# Recognition of a DUF1398 protein by a nanobody

A lysine on a strand of the target, a DUF1398 domain-containing protein, places a positive charge among the leucine and phenylalanine side chains of nearby loops. Together with a neighbouring helix, these residues form the site approached here by a nanobody (VHH).

Target sequence: MNDQQRQIAQLCKKGAEDNTIDFSEIVKQLIKAGFDRYVVDFCTGNITYYLPNGESLTLKASEEKTPIAELFNIKAIQEAIKEAQLKVINYTYKGFCKKMMVAGCVGYMVSFLGKRAVYFGRTGETHVEYFPK

Starting nanobody sequence: QVQLQESGGGSVQAGGSLRLSCVASGSTDDILVMDWYRQAPGKQRELVAGILNTGFTRYGDFVKGRFTISRDNAKNTVYLQMDSLKPEDTAVYYCAALAFTSRGGFITYWGHGTQVTVSS

All structures and binding effects described here come from a prediction model, not from experiments. Residues are numbered sequentially along each chain, without an antibody numbering scheme. Every mutation is in the binder, and each variant is compared with the template, the best design up to that point.

## CDR1 and the strand lysine

The variant p.Asp35Asn alters a CDR1 aspartate that forms a salt bridge with target Lys115. Predicted affinity falls sharply, and the nanobody can no longer be placed reliably on the target. Asparagine has nearly the shape of aspartate but no charge, which suggests that the pairing with the lysine depends on the charge itself.

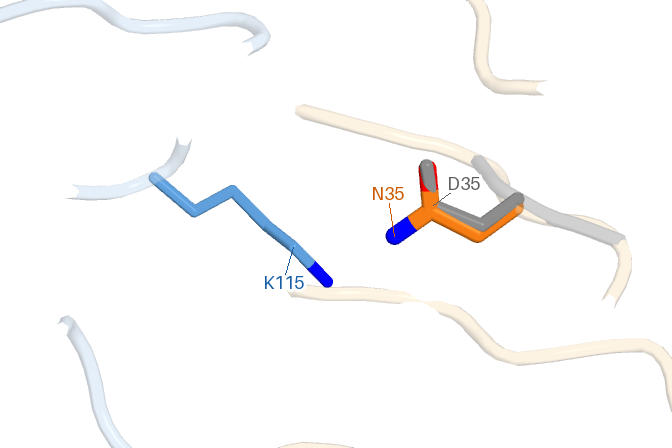
The mutation p.Asp35Asn is laid onto the template's pose, with the old side chain in gray, the new one in orange and target Lys115 in blue. Dashes in these pictures mark polar contacts in a single prediction; the discussion ignores those that don't recur across predictions.

## The base of CDR2

In p.Gly50Met + p.Ile51Met, both original residues only graze target Leu113. This variant scores far below the template and has no dependable binding geometry. A long side chain in place of glycine may crowd the interface, or either methionine may disturb the footing of CDR2, but their effects cannot be separated.

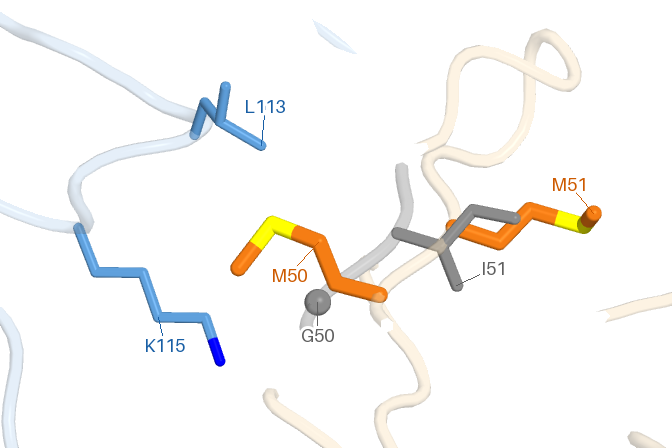
The pair p.Gly50Met + p.Ile51Met is shown with target Leu113 and Lys115.

## CDR3 between the helix and the C-terminal loop

Binder Gly105 makes a backbone hydrogen bond to Ser24 on the target helix, and p.Gly105Asp gives it a charged side chain. The modelled interaction gets much weaker, leaving the arrangement of the complex uncertain. Glycine allows close approach and unusual backbone angles, so aspartate may fit this part of the loop poorly.

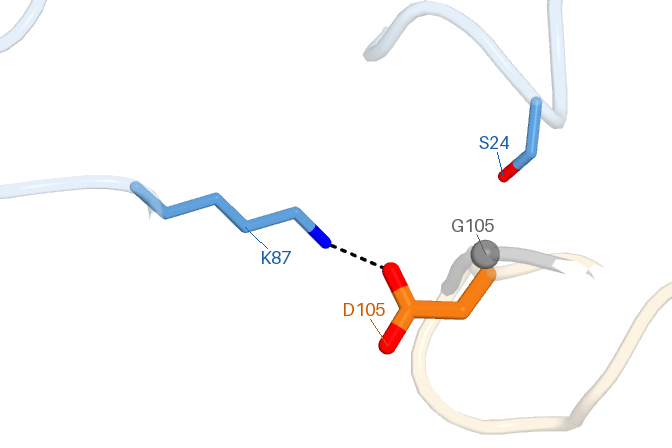
Target Ser24 and Lys87 are drawn around p.Gly105Asp.

The variant p.Phe100Trp + p.Phe106Ala changes two CDR3 aromatics. Binder Phe100 lies along target Ser24, Glu25 and Lys28, while binder Phe106 nestles among target Phe23, Ser24, Val27, Phe131 and Pro132. The combination is predicted to diminish binding greatly, and no trustworthy pose emerges. Alanine probably leaves a largely hydrophobic pocket unfilled, although the bulkier tryptophan could also contribute.

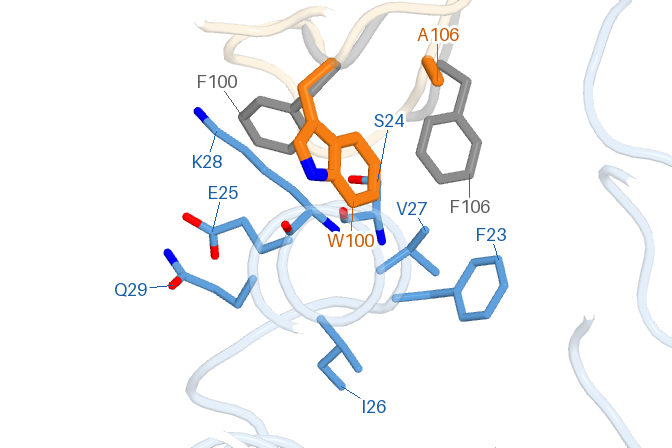
The pair p.Phe100Trp + p.Phe106Ala is overlaid on the template's pose beside the target stretch from Phe23 to Gln29.

In p.Gly105Asp + p.Thr108Ile, the glycine that bonds to target Ser24 changes together with a threonine that hydrogen-bonds to the backbone of target Pro132 and rests against target Lys133. The variant scores below the template.

The new Asp105 only brushes target Ser24, and Ile108, lacking a hydroxyl, merely skims target Lys115 and Pro132. Binder Gly104 takes up a backbone hydrogen bond to Ser24, but binder Val33 loses contact with target Lys115, as does binder Phe106 with target Phe23. This looser fit plausibly explains the decline. The loss is milder than with p.Gly105Asp alone, so the isoleucine seems to offset some of the harm, for reasons the contacts do not reveal.

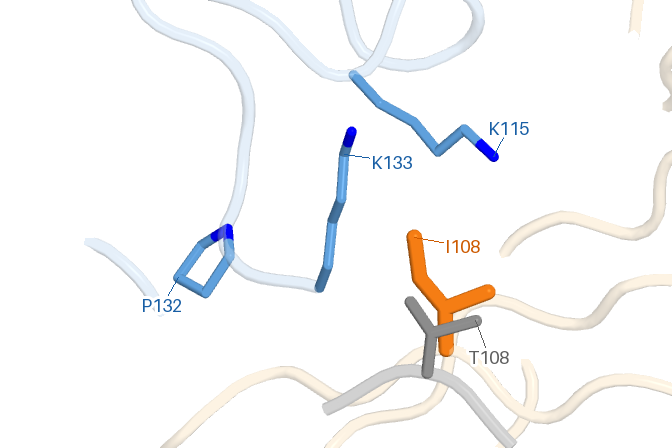
The mutation p.Thr108Ile appears with target Lys115, Pro132 and Lys133.

With p.Phe106Trp, a larger ring replaces the phenylalanine held by target Phe23, Ser24, Val27, Phe131 and Pro132. Predicted affinity falls. Tryptophan reaches the same residues, but binder Tyr37 loses its hydrogen bond to target Lys115, and binder Leu98 parts from target Phe131. The backbone bond to target Ser24 also shifts from binder Gly105 to Gly104. The pocket appears to admit the indole only at the expense of the surrounding fit.

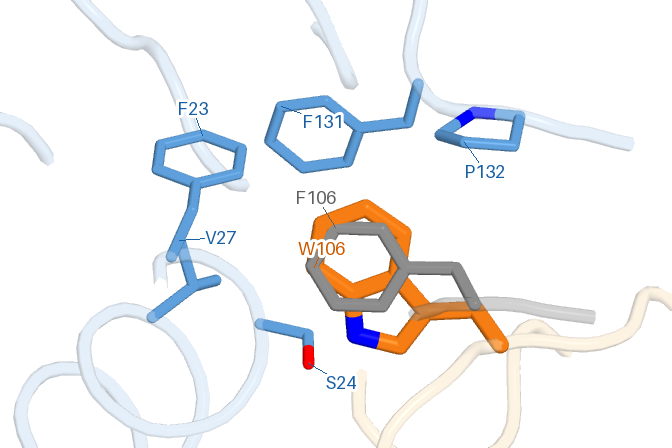
Target Phe23, Ser24, Val27, Phe131 and Pro132 surround p.Phe106Trp.

## Hydrophobic contacts of CDR2 and CDR3

The template is still the starting design, whose Leu52 sits against target Ile31, Phe112 and Leu113. The mutation p.Leu52Ile exchanges this leucine for its isomer. The modelled interaction becomes far weaker, with no well-defined placement of the binder. Since size and hydrophobicity hardly change, shape is the likely cause: isoleucine branches next to the backbone and may not reach into the same space.

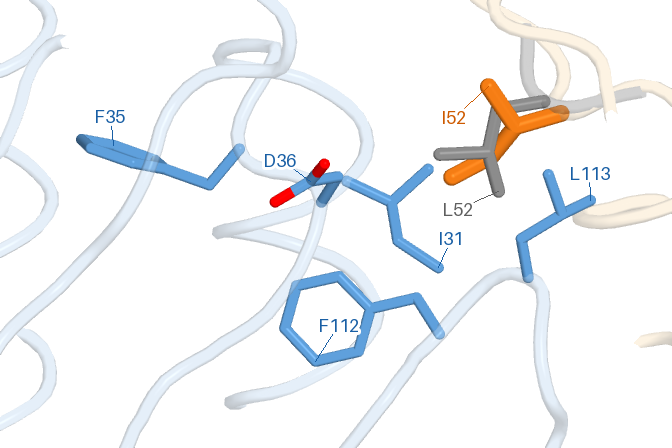
The mutation p.Leu52Ile is shown among target Ile31, Phe35, Asp36, Phe112 and Leu113.

Further along CDR2 lies p.Phe56Tyr + p.Arg58Leu. Binder Phe56 touches target Asp36, Pro52 and Leu113. Binder Arg58 lies over target Leu113 and Gly114 and hydrogen-bonds to the Leu113 backbone, close to the like charge of target Arg116. Predicted affinity drops steeply, and the pose is too uncertain to assign new contacts. The added hydroxyl may be hard to accommodate, or leucine may suit this partly polar spot badly.

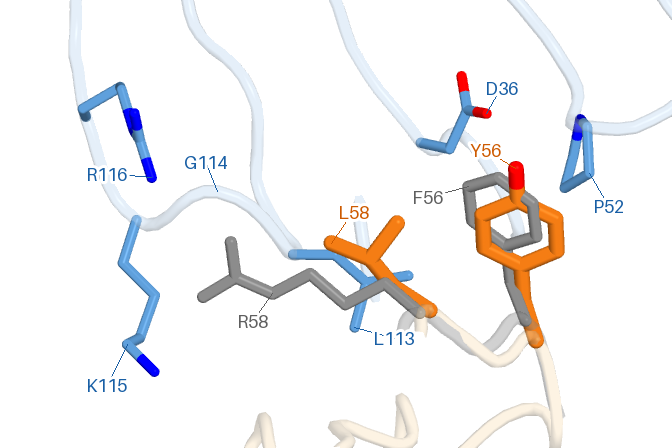
The pair p.Phe56Tyr + p.Arg58Leu is drawn with target Asp36, Pro52 and the segment from Leu113 to Arg116.

The variant p.Phe106Val puts a small branched side chain in place of the ring that spans target Phe23, Ser24, Val27, Phe131 and Pro132. It scores far below the template and finds no convincing docking position. Valine is hydrophobic but probably too short to bridge helix and loop. Together with the tryptophan result, this points to a pocket sized for phenylalanine.

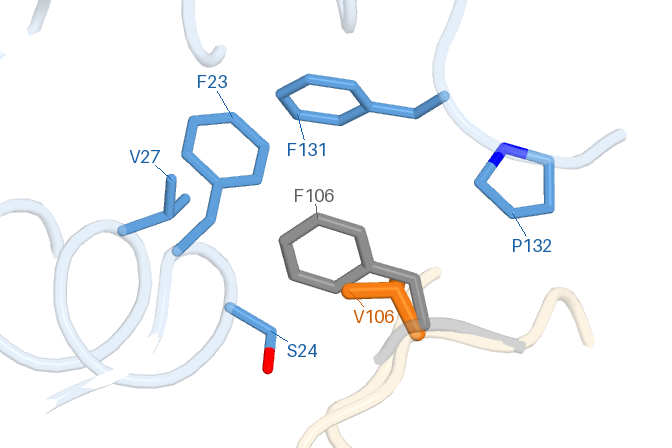
The mutation p.Phe106Val is superimposed on the template's pose with target Phe23, Ser24, Val27, Phe131 and Pro132.

In p.Phe56Val + p.Leu98Phe, CDR2 gives up the ring that touches target Asp36, Pro52 and Leu113, while CDR3 gains a ring where leucine meets target Lys115 and Phe131. The exchange is predicted to boost binding, and this variant becomes the template.

Binder Val56 keeps target Pro52 and Leu113 but no longer reaches Asp36, and binder Phe98 retains the leucine's partners. The gain comes although binder Tyr37 loses its hydrogen bond to target Lys115, and target Pro132 loses both its contact with binder Phe106 and its hydrogen bond with binder Thr108. The new ring may better cover the target's phenylalanine and the hydrocarbon stem of its lysine, or valine may relieve crowding near its aspartate. Neither mutation can be credited alone.

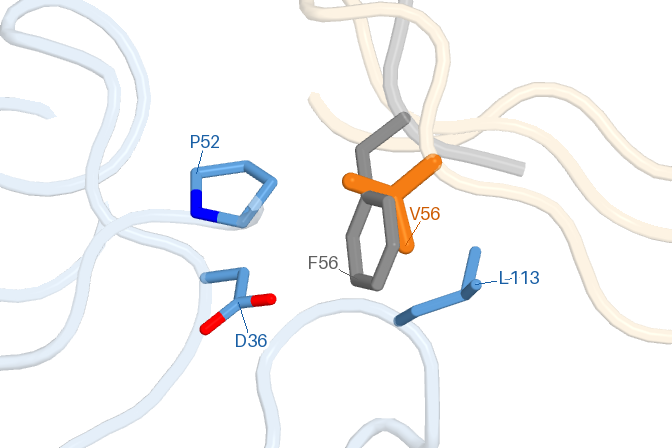
Target Asp36, Pro52 and Leu113 frame p.Phe56Val.

## The rim of the interface

The variant p.Arg58Asn + p.Arg103Ser removes two positive charges. In the current template, binder Arg58 touches target Leu113 near target Arg116, whereas binder Arg103 has no consistent partner. Predicted affinity rises, and both mutations pass into the template.

Binder Asn58 still meets target Leu113, though binder Val56 loses that contact, and binder Gly104 gains a backbone hydrogen bond to target Ser24. Reduced repulsion from Arg116 and the site's lysines is a reasonable explanation. The earlier Leu58 variant also removed a charge, however, so the polarity of the replacement or the accompanying mutation probably matters too.

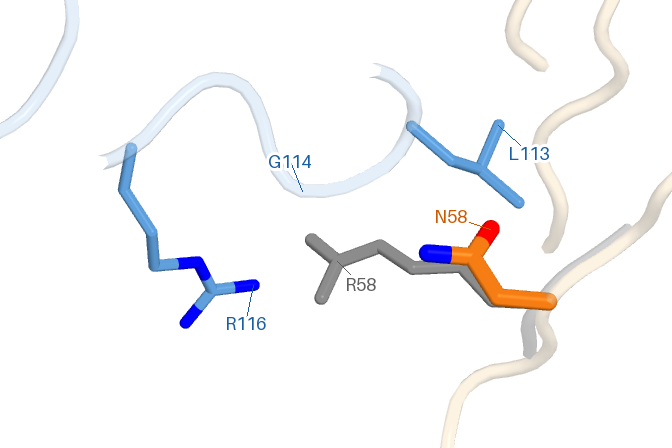
The mutation p.Arg58Asn is shown beside target Leu113, Gly114 and Arg116.

The pair p.Thr54Met + p.Phe106Trp alters a CDR2 threonine resting on target Gly34 and the phenylalanine now enclosed by target Phe23, Ser24, Val27 and Phe131. The modelled interaction gets much weaker. Methionine keeps the Gly34 contact, and tryptophan keeps the pocket while adding target Pro132, so the contacts do not explain the loss. Tryptophan was already unfavorable on the starting design, but methionine may share the cost here.

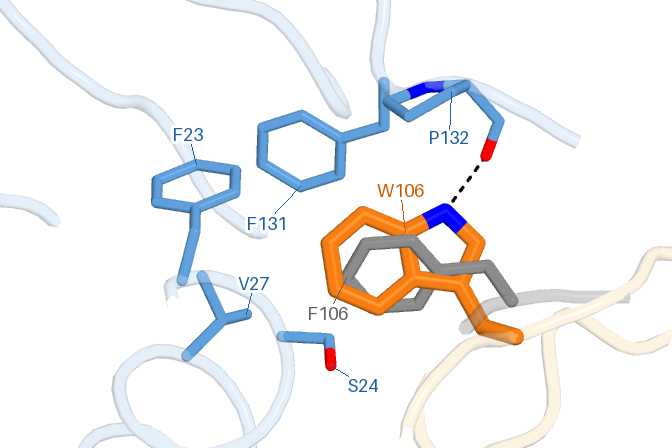
The mutation p.Phe106Trp is drawn with target Phe23, Ser24, Val27, Phe131 and Pro132.

In p.Thr54Tyr + p.Gly104Ser, the threonine on target Gly34 changes along with the glycine whose backbone bonds to target Ser24. This variant scores far below the template. Binder Tyr54 touches target Gly34 and Pro52 and hydrogen-bonds to the backbone of target Phe35, while binder Ser104 makes no lasting contact. Losing glycine's flexibility and hydrogen bond may outweigh the new contacts. Alternatively, bulk at binder position 54 may itself be costly, which would also fit the methionine variant.

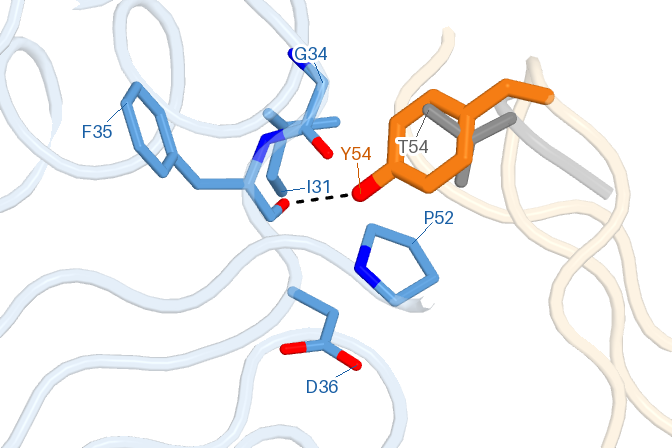
Target Ile31, Gly34, Phe35, Asp36 and Pro52 accompany p.Thr54Tyr.

## The lysines of the helix and strand

The mutation p.Phe100Ser removes the ring lying along target Ser24, Glu25 and Lys28. The modelled interaction gets stronger, making this variant the template. Serine has only glancing contact with Ser24 and Lys28, but binder Asp30 now forms a salt bridge with that lysine, and binder Val33 reaches target Leu113. This polar face of the helix seems a poor partner for a large aromatic, whose removal may free the lysine to pair with CDR1.

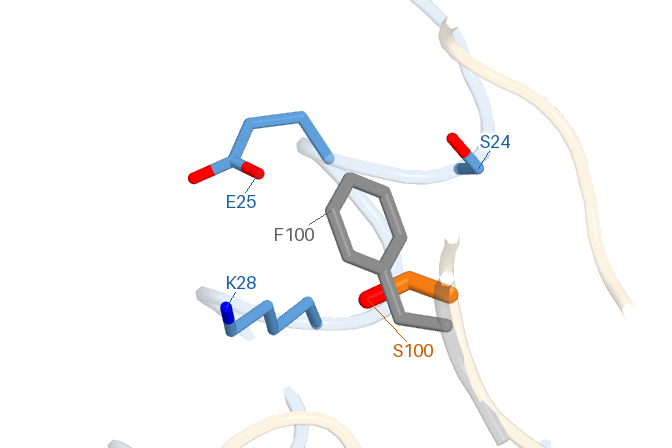
The mutation p.Phe100Ser is shown with target Ser24, Glu25 and Lys28.

With p.Asp35Tyr, a neutral aromatic replaces the aspartate that forms the salt bridge to target Lys115. Predicted affinity falls heavily, and the complex has no reliable geometry. Bulk may add to the problem, but the similar result with asparagine suggests lost charge as the common cause.

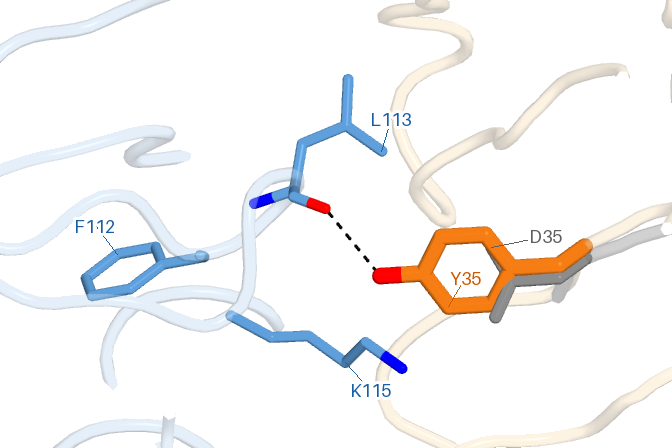
Target Phe112, Leu113 and Lys115 are drawn around p.Asp35Tyr.

## The interface as a whole

The best design carries p.Phe56Val + p.Arg58Asn + p.Leu98Phe + p.Phe100Ser + p.Arg103Ser. It scores far above the starting nanobody, and its interface is predicted with confidence.

Final nanobody sequence: QVQLQESGGGSVQAGGSLRLSCVASGSTDDILVMDWYRQAPGKQRELVAGILNTGVTNYGDFVKGRFTISRDNAKNTVYLQMDSLKPEDTAVYYCAAFASTSSGGFITYWGHGTQVTVSS

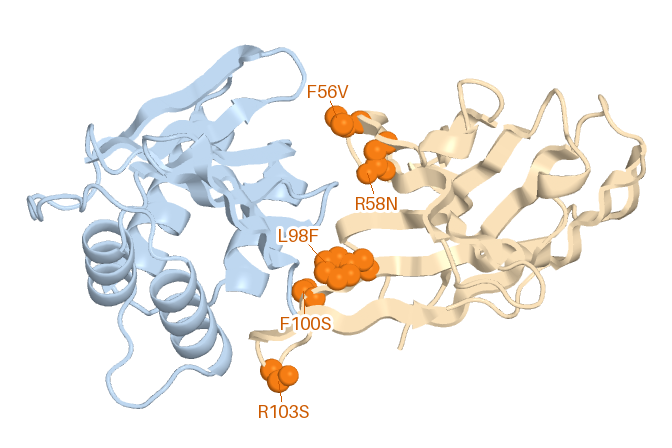
The final complex shows the target in pale blue and the binder in pale orange, with side chains that differ from the start as orange spheres.

The predictions favor a binder that answers the target's lysines with carboxylates, above all Asp35 opposite target Lys115, with Asp30 opposite target Lys28. They also favor closely fitted hydrophobic side chains: Leu52 against target Ile31 and Leu113, and Phe106 in the pocket between helix and C-terminal loop. Glycines at binder positions 104 and 105 suit the backbone approach to target Ser24, and a small polar residue is preferred at binder position 100. Binder Val56 with Phe98, and the neutral Asn58 with Ser103, are supported as pairs.

The changes to avoid in the binder, by the same predictions, are neutralizing Asp35, moving the branch point of Leu52, resizing Phe106 and placing aspartate at position 105. Bulky residues at positions 50 and 54 and serine at 104 are also suspect, although each appears only alongside another mutation.